# Fitting a minibinder to a flavin reductase family protein

The surface this binder covers combines nonpolar side chains on a helix near the target's N-terminus, a polar patch of serines and threonines, and several arginines. The target is a flavin reductase family protein from an unclassified Brevundimonas, and the binder is a 67-residue minibinder with an N-terminal loop and three helices.

Target sequence: MTAALTLDPARDTARFLAAMASFPSGVTIITTSVEGRLSGTTVSAFSSLSLSPPLVLVCLATSSRTLGAVIASGRFCVNILGAGQEDLAYAFARSGTEAQAAARFDGVAFDLAPDGSPVLRNCAATLQCRLGERLPGGDHDILIGRPRQIHVDPDLAPLVHGRGRLSHLPPA

Starting binder sequence: NKLTDASPFSLLSAPLVRYIVDAEAAGDEEATKKLEALLMDYLATGDDAFVDEGERLYKEFEARQAQ

Structure prediction before any mutation:
Amino acid sequence: MTAALTLDPARDTARFLAAMASFPSGVTIITTSVEGRLSGTTVSAFSSLSLSPPLVLVCLATSSRTLGAVIASGRFCVNILGAGQEDLAYAFARSGTEAQAAARFDGVAFDLAPDGSPVLRNCAATLQCRLGERLPGGDHDILIGRPRQIHVDPDLAPLVHGRGRLSHLPPA
Amino acid sequence: NKLTDASPFSLLSAPLVRYIVDAEAAGDEEATKKLEALLMDYLATGDDAFVDEGERLYKEFEARQAQ
């Protein structure tokens, strides 16, 4: 089939993104560190991948500072955000200089994993991962994560994003 | 050579996509084209200012749709 996405690039792009937005997702911040320098970015392109062995995947733009840091460090934390972390989700989604990106961690509650990567507090769940295979996917890389430590807060409602709106699941 | 954390699937640009859908549904082709151009500029540059301008344009569109 001829891809309808080639006749009007702006219109086709908007339609593609509108379709993606119609699939609600959780919200994550991917974090890592290289020699004490912290990096992180908000990501919705996250999925479980495998149970045997346990694997996850995330997709990061090839232009991303966080992608470069994950490649250099060989590790990352998936911070699955919960209710109360809406402003944090937006803050880590903004573009900026390297100094502005580093400053985003000022005032953020996190612990350091043994490998020095930030593990954000007050998340619905966190998965501390070693980087496995990295696969190309157009303007993004697919990063396979091998979880080494997992934390879950069963009482915290996860954030949900869909159609340009950020909310959370209702309390249990 | 300049890296950024902007992404086409970003929480920041998702409202702009919604604005485009709304303008198109209302048949406002001028608003639709302006908002689409801002989306493409954001995707090409990673500059959040284009998302911010989209919000301002959408508020103008909403004002025209109101009584």
């Amino acid at each position: 089939m001829t891809a309808a996405l080639t006749l009007d690039p702006a219109r086709d792009t908007a339609r593609f993104l509108a379709a993606m937005a119609s699939f609600p997702s959780g919200v994550t911040i991917i974090t890592t560190s290289v020699e004490g320098r912290l990096s992180g970015t908000t990501v919705s392109a996250f999925s479980s991948l495998s149970l045997s062995p346990p694997l996850v995947l995330v997709c990061l733009a090839t232009s991303s500072r966080t992608l470069g840091a994950v490649i250099a460090s060989g590790r990352f934390c998936v911070n699955i955000l919960g209710a109360g972390q809406e402003d944090l989700a937006y803050a880590f989604a903004r573009s900026g200089t390297e100094a502005q990106a580093a400053a985003r961690f000022d005032g953020v509650a996190f612990d350091l994993a043994p490998d020095g990567s930030p593990v954000l507090r007050n998340c619905a769940a966190t998965l501390q991962c070693r980087l496995g295979e990295r696969l190309p996917g157009g303007d993004h890389d697919i990063l396979i994560g091998r979880p080494r430590q997992i934390h879950v807060d069963p009482d915290l409602a996860p954030l949900v994003h869909g159609r340009g709106r950020l909310s959370h699941l209702p309390p249990a | 050579n300049k890296l950024t954390d902007a992404s086409p699937f970003s929480l920041l640009s998702a409202p702009l996509v919604r604005y485009i859908v709304d303008a198109e549904a209302a048949g406002d082709e001028e608003a639709t084209k302006k908002l689409e151009a801002l989306l493409m500029d954001y995707l090409a540059t990673g500059d959040d200012a284009f998302v911010d301008e989209g919000e301002r344009l959408y508020k103008e569109f909403e004002a025209r749709q109101a009584q």

Every structure and every effect on binding described here is computed by a predictive model, not measured.

In the starting design, the binder's loop runs past target S63 to T66 and sets F9 and L11 against largely nonpolar surfaces. Helix 1 reaches target L17 and the stretch from R163 to R165, helix 2 lies along target A10 to L17, and helix 3 presents acidic side chains to target R94. Each variant is made from the best design so far and compared with it. Mutations are always in the binder, and target residues are labelled as such.

## The binder's helices and N-terminal loop

The first variant combines T32R and L43V in helix 2, where T32 only grazes target R11 and L43 lightly brushes target T13 and L17. Predicted affinity is about the same, and the starting design is retained. R32 rests against target R11 despite their like charges, while V43 has no lasting contact. Neither original side chain appears essential.

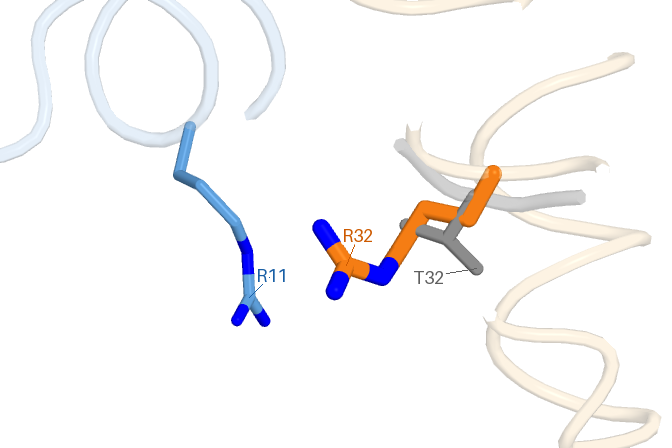
T32R beside target R11, with the old side chain in gray, the new one in orange and the target residue in blue. Throughout, dashed lines are the polar contacts of just the one model drawn; the description keeps to bonds found in a majority of the models.

The next variant carries L11F and D48H. In the loop, L11 nestles against target T42, A89, Y90 and H161; in helix 3, D48 forms a salt bridge with target R94 and hydrogen bonds with target S95. The variant ranks worse. F11 trades target T42 for V27, A93 and L166, H48 merely leans on target R94, and binder D52 also loses its bridge to that arginine. Lost charge pairing is a plausible cause, although the larger ring at position 11 may contribute.

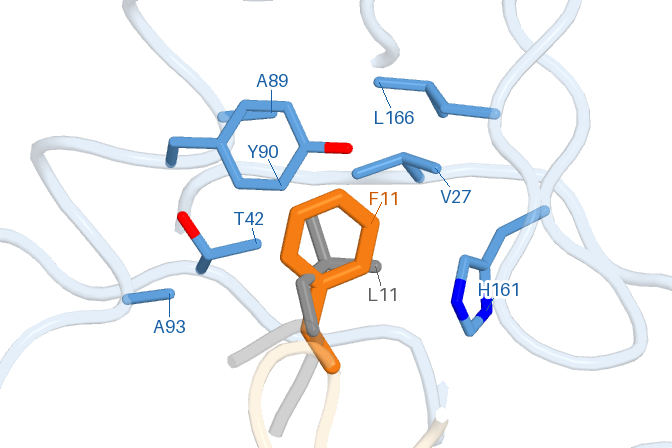
L11F among target V27, T42, A89, Y90, A93, H161 and L166.

T4S changes a loop residue whose backbone hydrogen bonds to the backbone of target S63, S64 and R65, while A31L changes a helix 2 residue with no regular partner. The ranking is essentially unchanged, and neither mutation is kept. S4 only skims target S95, and L31 stays clear of the target. The backbone bonds at position 4 seem dispensable in this setting.

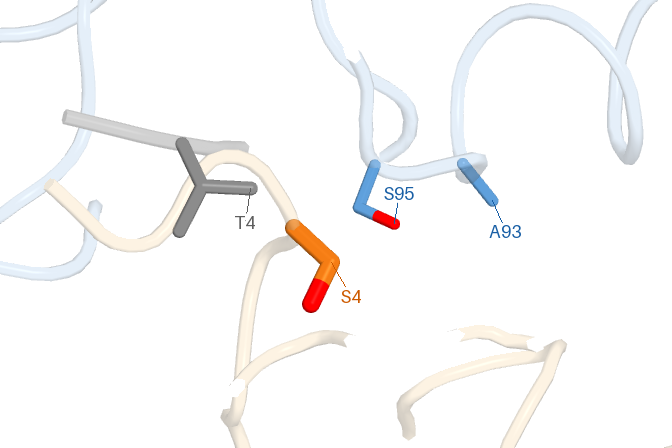
T4S near target A93 and S95, with the old binder laid onto the new pose.

A14F enlarges a helix 1 residue that scarcely reaches target H161 and G164. With it comes E36L in helix 2, replacing a glutamate that lies against target A10, forms a salt bridge with target R11 and sits near the like charge of target D8. This variant outperforms the starting design in silico, and both mutations are carried forward. F14 contacts target L17, M20, A21 and H161, while L36 still lies against target A10 and R11. The ring probably covers nonpolar surface that alanine leaves open, and leucine may relieve repulsion from target D8, but the two contributions cannot be separated.

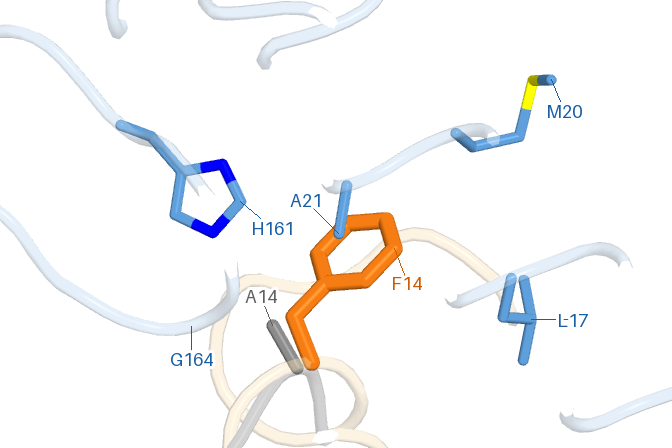
A14F with target L17, M20, A21, H161 and G164.

F14D and R18T both alter helix 1. One replaces the newly placed ring, and the other an arginine that hydrogen bonds to the backbone of target R163 and lies against the like-charged target R165. Predicted affinity decreases sharply. D14 hydrogen bonds to target H161 but leaves target L17, M20 and A21, and T18 makes only faint contact. A polar bond seems a poor exchange for the ring's packing and the arginine's reach.

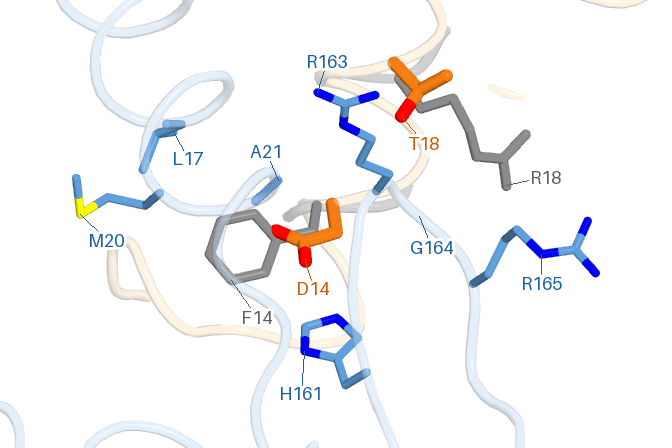
F14D and R18T with target L17, M20, A21, H161 and R163 to R165.

## The polar patch and the target's N-terminal helix

D5E lengthens a loop residue that touches target T41, hydrogen bonds to target R65 and T66, and forms salt bridges with target R65 and R104. Its partner, K33E, reverses a helix 2 charge at the fringe of target R11. Predicted affinity increases, so this variant becomes the best design so far. E5 hydrogen bonds to target T41, S64 and T66 and, through its backbone, to target S95, while E33 forms a salt bridge with target R11. Glutamate's extra methylene may suit the hydroxyl-rich patch even without aspartate's salt bridges, and the new charge pair could also account for the gain.

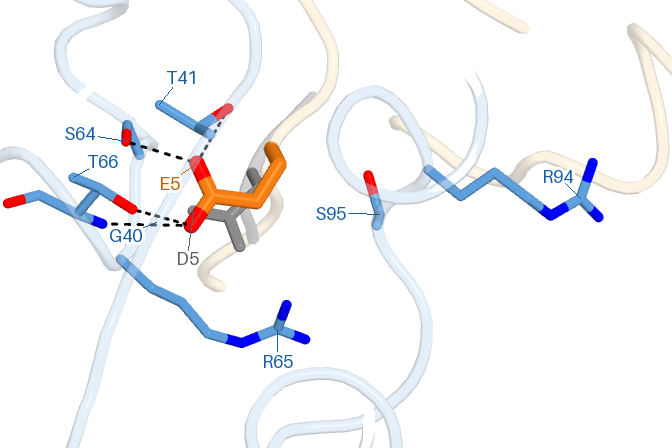
D5E among target T41, S64, R65, T66 and S95.

L3K replaces a loop leucine lying on target S63 and R65, and F14G removes the ring that covers target L17, M20, A21 and H161. The variant ranks far worse. K3 touches only target R65, G14 has almost no contact, and binder E5 loses its bonds to target T66. Uncovering the nonpolar patch is a likely cost, perhaps compounded by glycine's weak helix propensity and by a lysine placed beside an arginine.

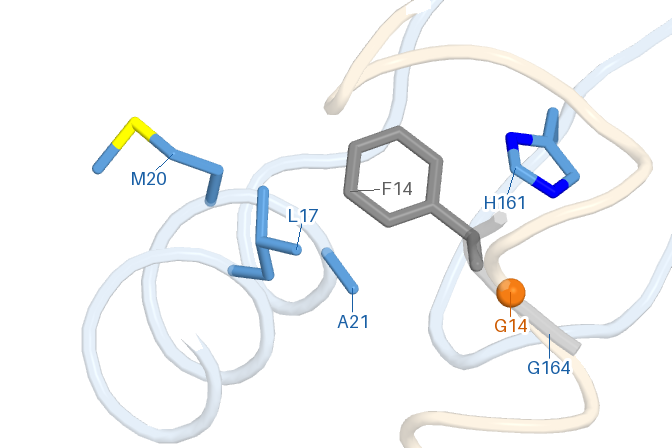
F14G with target L17, M20, A21, H161 and G164.

In helix 2, E33R and L36V change the glutamate paired with target R11 and the leucine resting on target A10 and R11. Predicted affinity is much lower, and the binder adopts a different pose. R33 just brushes target A10, while V36 meets target A10 and T13. Charge reversal and a shorter side chain may together loosen the hold on target R11, though the changed pose makes individual contacts hard to interpret.

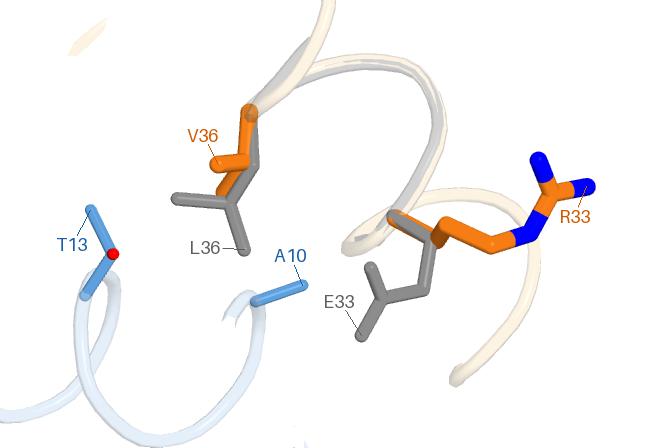
L36V and E33R near target A10 and T13, with the old binder laid onto the new pose.

E5I and E33Q neutralize two glutamates, one bonded to target T41, S64 and T66 and the other paired with target R11. The result underperforms the best design so far in silico. I5 contacts target S63 instead, Q33 hardly reaches target R11, and binder L3 moves to target G96. Isoleucine has no side-chain hydrogen bonds to offer and glutamine cannot form a salt bridge, so either could explain the decline.

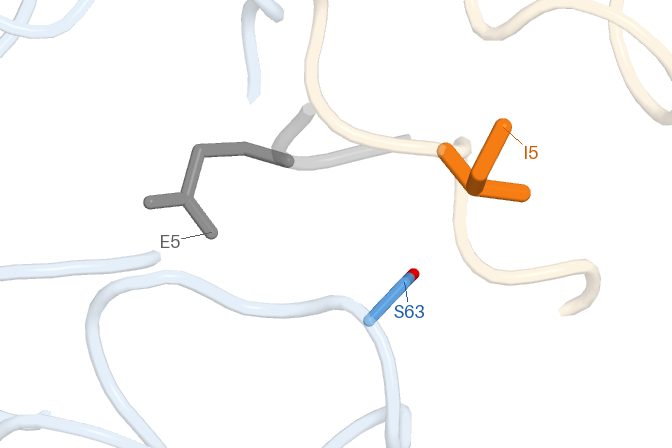
E5I beside target S63, with the old binder laid onto the new pose.

L12N alters a helix 1 leucine seated against target A93 and R94, while T32A trims the threonine that grazes target R11. Predicted affinity is lower. N12 hydrogen bonds to the backbone of target A93 but lacks leucine's packing, and A32 has no persistent partner. The new bond may not repay the cost of stripping water from an amide, although T32A could share the blame.

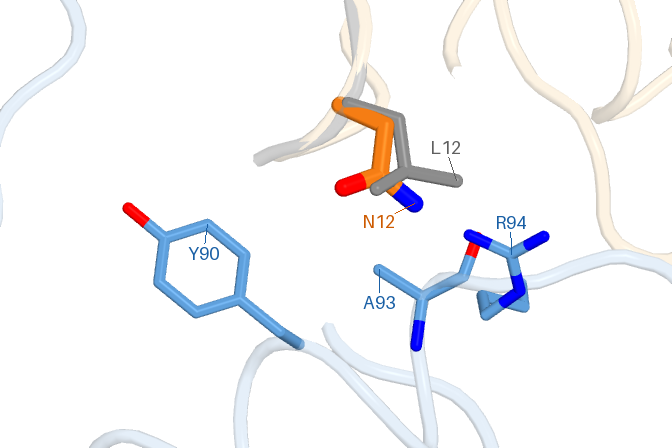
L12N with target Y90, A93 and R94.

E5F puts an aromatic ring in place of the glutamate bonded to the polar patch, and R18K exchanges the arginine at target R163 and R165 for another positive residue. This pair ranks far worse. F5 touches only target S63, binder L3 again shifts to target G96, and K18 lacks the bond to target R163. The patch appears to prefer a hydrogen bond acceptor, and positive charge alone does not seem to preserve the contacts at position 18.

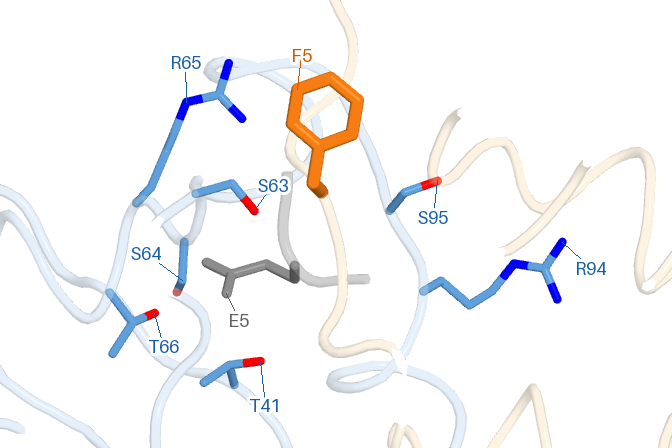
E5F with target T41, S63 to T66, R94 and S95.

## The contact faces of helices 1 and 2

F14V and R18D replace the ring on the patch around target M20 and the arginine bonded to target R163. The variant underperforms by a wide margin in silico. V14 reaches target H161 and G164 but not target L17, M20 or A21. D18 might be expected to attract the target's nearby arginines, yet it forms no salt bridge. Both side chains are probably too short for the original contacts.

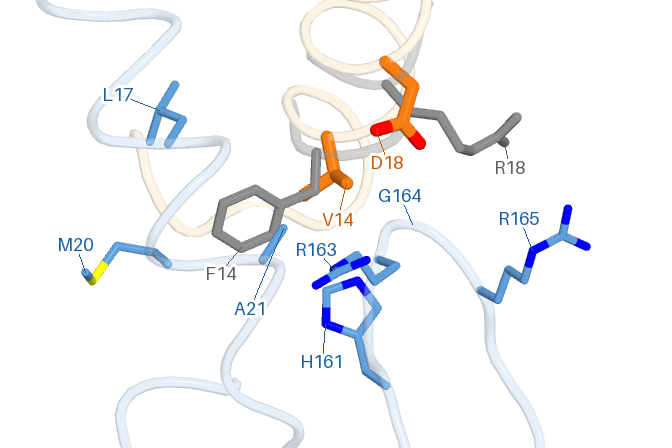
F14V and R18D with target L17, M20, A21, H161 and R163 to R165.

P15S changes a helix 1 proline resting on target G164, and L43Q changes the helix 2 leucine at the edge of target T13 and L17. Predicted affinity holds roughly steady, and the best design so far stays as it is. S15 lightly touches target Y90 and G164, and Q43 skims target L17. Both positions seem peripheral enough to accept these polar residues.

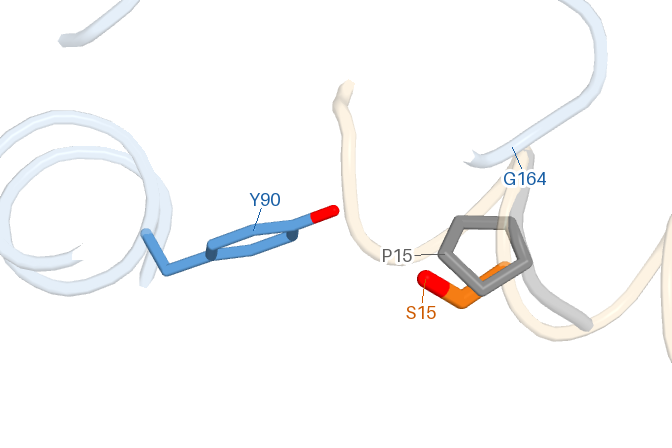
P15S beside target Y90 and G164.

F14M and L36V keep both sites nonpolar, replacing the ring against target L17, M20, A21 and H161 and the leucine against target A10 and R11. A large decrease in predicted affinity follows. M14 misses target M20, V36 touches only target A10, and binder E33 loses its salt bridge. Shape appears to matter as well as hydrophobicity. Both variants containing L36V fare badly, so methionine need not be the main cause.

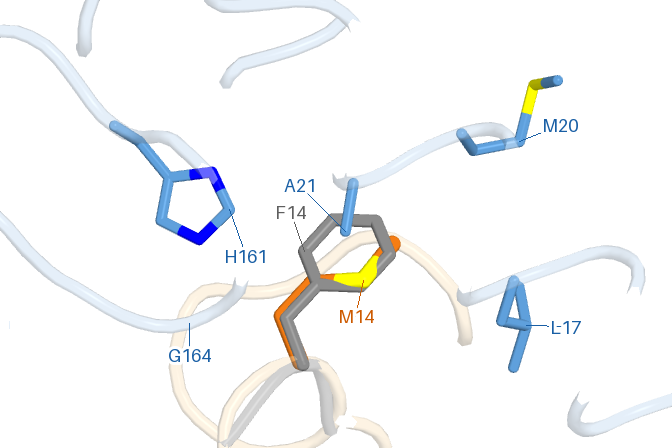
F14M with target L17, M20, A21, H161 and G164.

T32A, at the threonine that grazes target R11, is now paired with F61Y, at a helix 3 position with no consistent target contact. The design ranks worse. Neither new residue engages the target, and binder L39 loses contact with target L17. The contacts at the mutated sites do not explain this result.

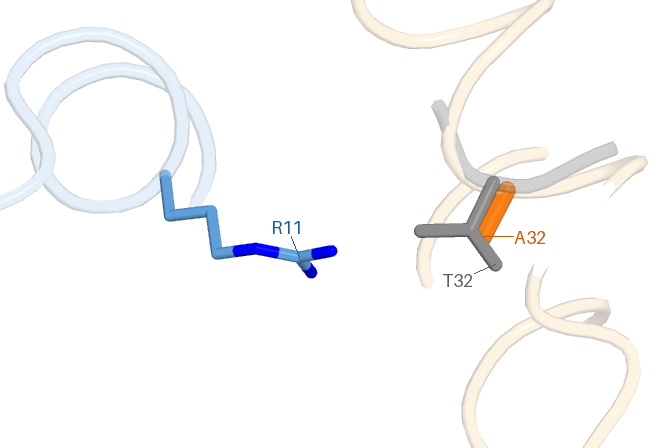
T32A beside target R11.

M40I and L43F alter successive turns of helix 2, where M40 lies on target A10 and T13 and L43 brushes target T13 and L17. Predicted affinity decreases. F43 makes firmer contact with the same partners, but I40 loses target T13, and binder P8 and L39 both lose target L17. The ring may gain its place at its neighbors' expense, or isoleucine may lack methionine's reach.

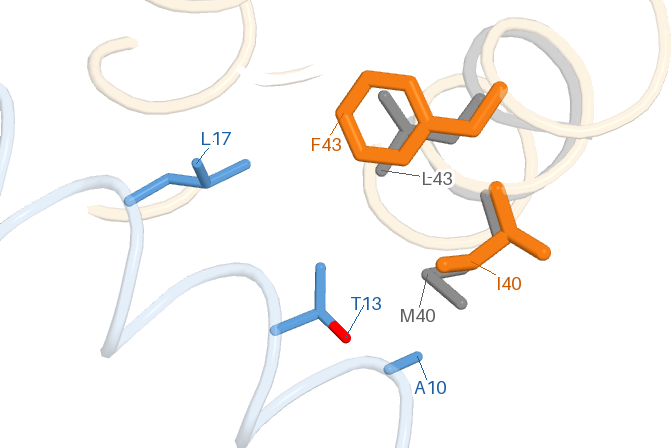
M40I and L43F with target A10, T13 and L17.

## Where the loop meets helix 1

S7T modifies a serine that hydrogen bonds to target H140, while L11Y replaces the leucine among target T42, A89, Y90, H161 and L166. Predicted affinity is far lower. T7 rests on target A61 and H140 without that bond. Y11 hydrogen bonds to the backbone of target G26 and gains target V27, V43 and S44, but leaves target A89 and Y90. Together with the L11F variant, this suggests that leucine fits better than an aromatic ring, although neither substitution is tested alone.

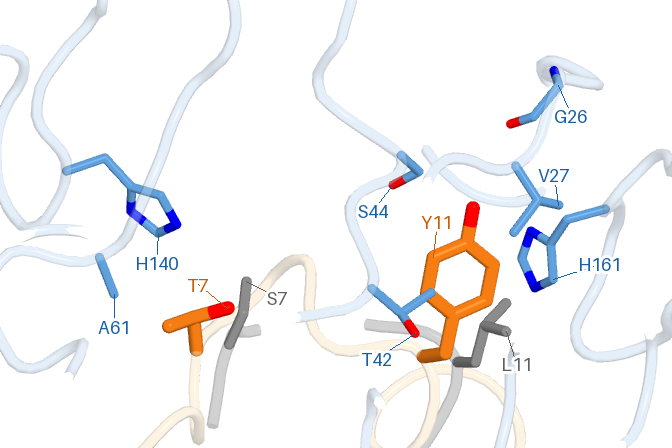
L11Y and S7T with target G26, V27, T42, S44, A61, H140 and H161.

F9S and L12A shorten two nonpolar side chains: F9 lies against target F16, L17, M20 and H140, and L12 against target A93 and R94. The variant ranks much worse. S9 only grazes target S44, A12 keeps just target A93, and binder L3 and T4 lose their backbone bonds to target R65. Lost nonpolar packing probably hurts directly and may also unsettle the loop.

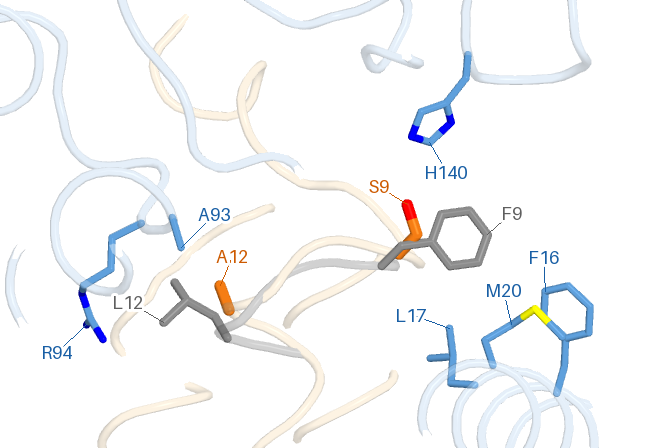
F9S and L12A with target F16, L17, M20, A93, R94 and H140.

## The interface as a whole

The best design overall carries D5E, A14F, K33E and E36L. It ranks far better than the starting design, and its interface is predicted with confidence.

Final binder sequence: NKLTEASPFSLLSFPLVRYIVDAEAAGDEEATEKLLALLMDYLATGDDAFVDEGERLYKEFEARQAQ

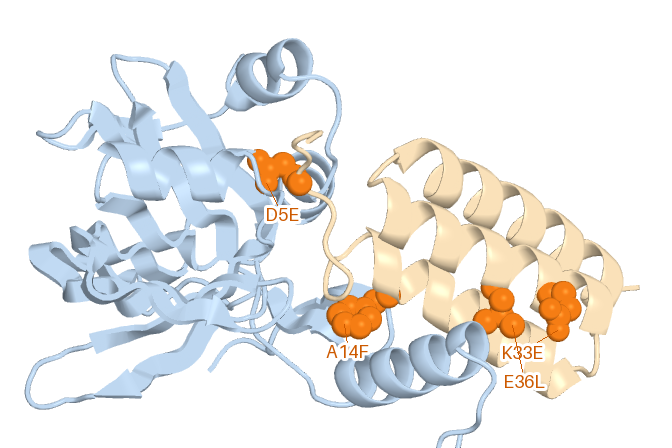
The final complex, with the target in pale blue, the binder in pale orange and the side chains that differ from the start as orange spheres.

Because every variant carries two mutations, preferences at single positions remain inferences. The predictions favor a nonpolar center, with binder F9 and F14 covering the surface around target L17 and M20, and leucines at binder positions 11 and 12 meeting target A89, Y90, A93 and R94. Along helix 2, they favor L36 and M40 near target A10 over valine and isoleucine, respectively.

Around this center, the predictions favor polar side chains long enough to reach their partners: glutamate at position 5 for target T41, S64 and T66, glutamate at 33 for target R11, and arginine at 18 for the backbone of target R163. They also favor keeping binder D48 paired with target R94. Binder positions 4, 15, 31 and 43 tolerate some change.

The changes to avoid, on these predictions, are smaller or polar residues at binder positions 9, 12 and 14, aromatic rings at 11, nonpolar residues at 5, shorter side chains at 18 and 36, and loss of the negative charges facing target R11 and R94.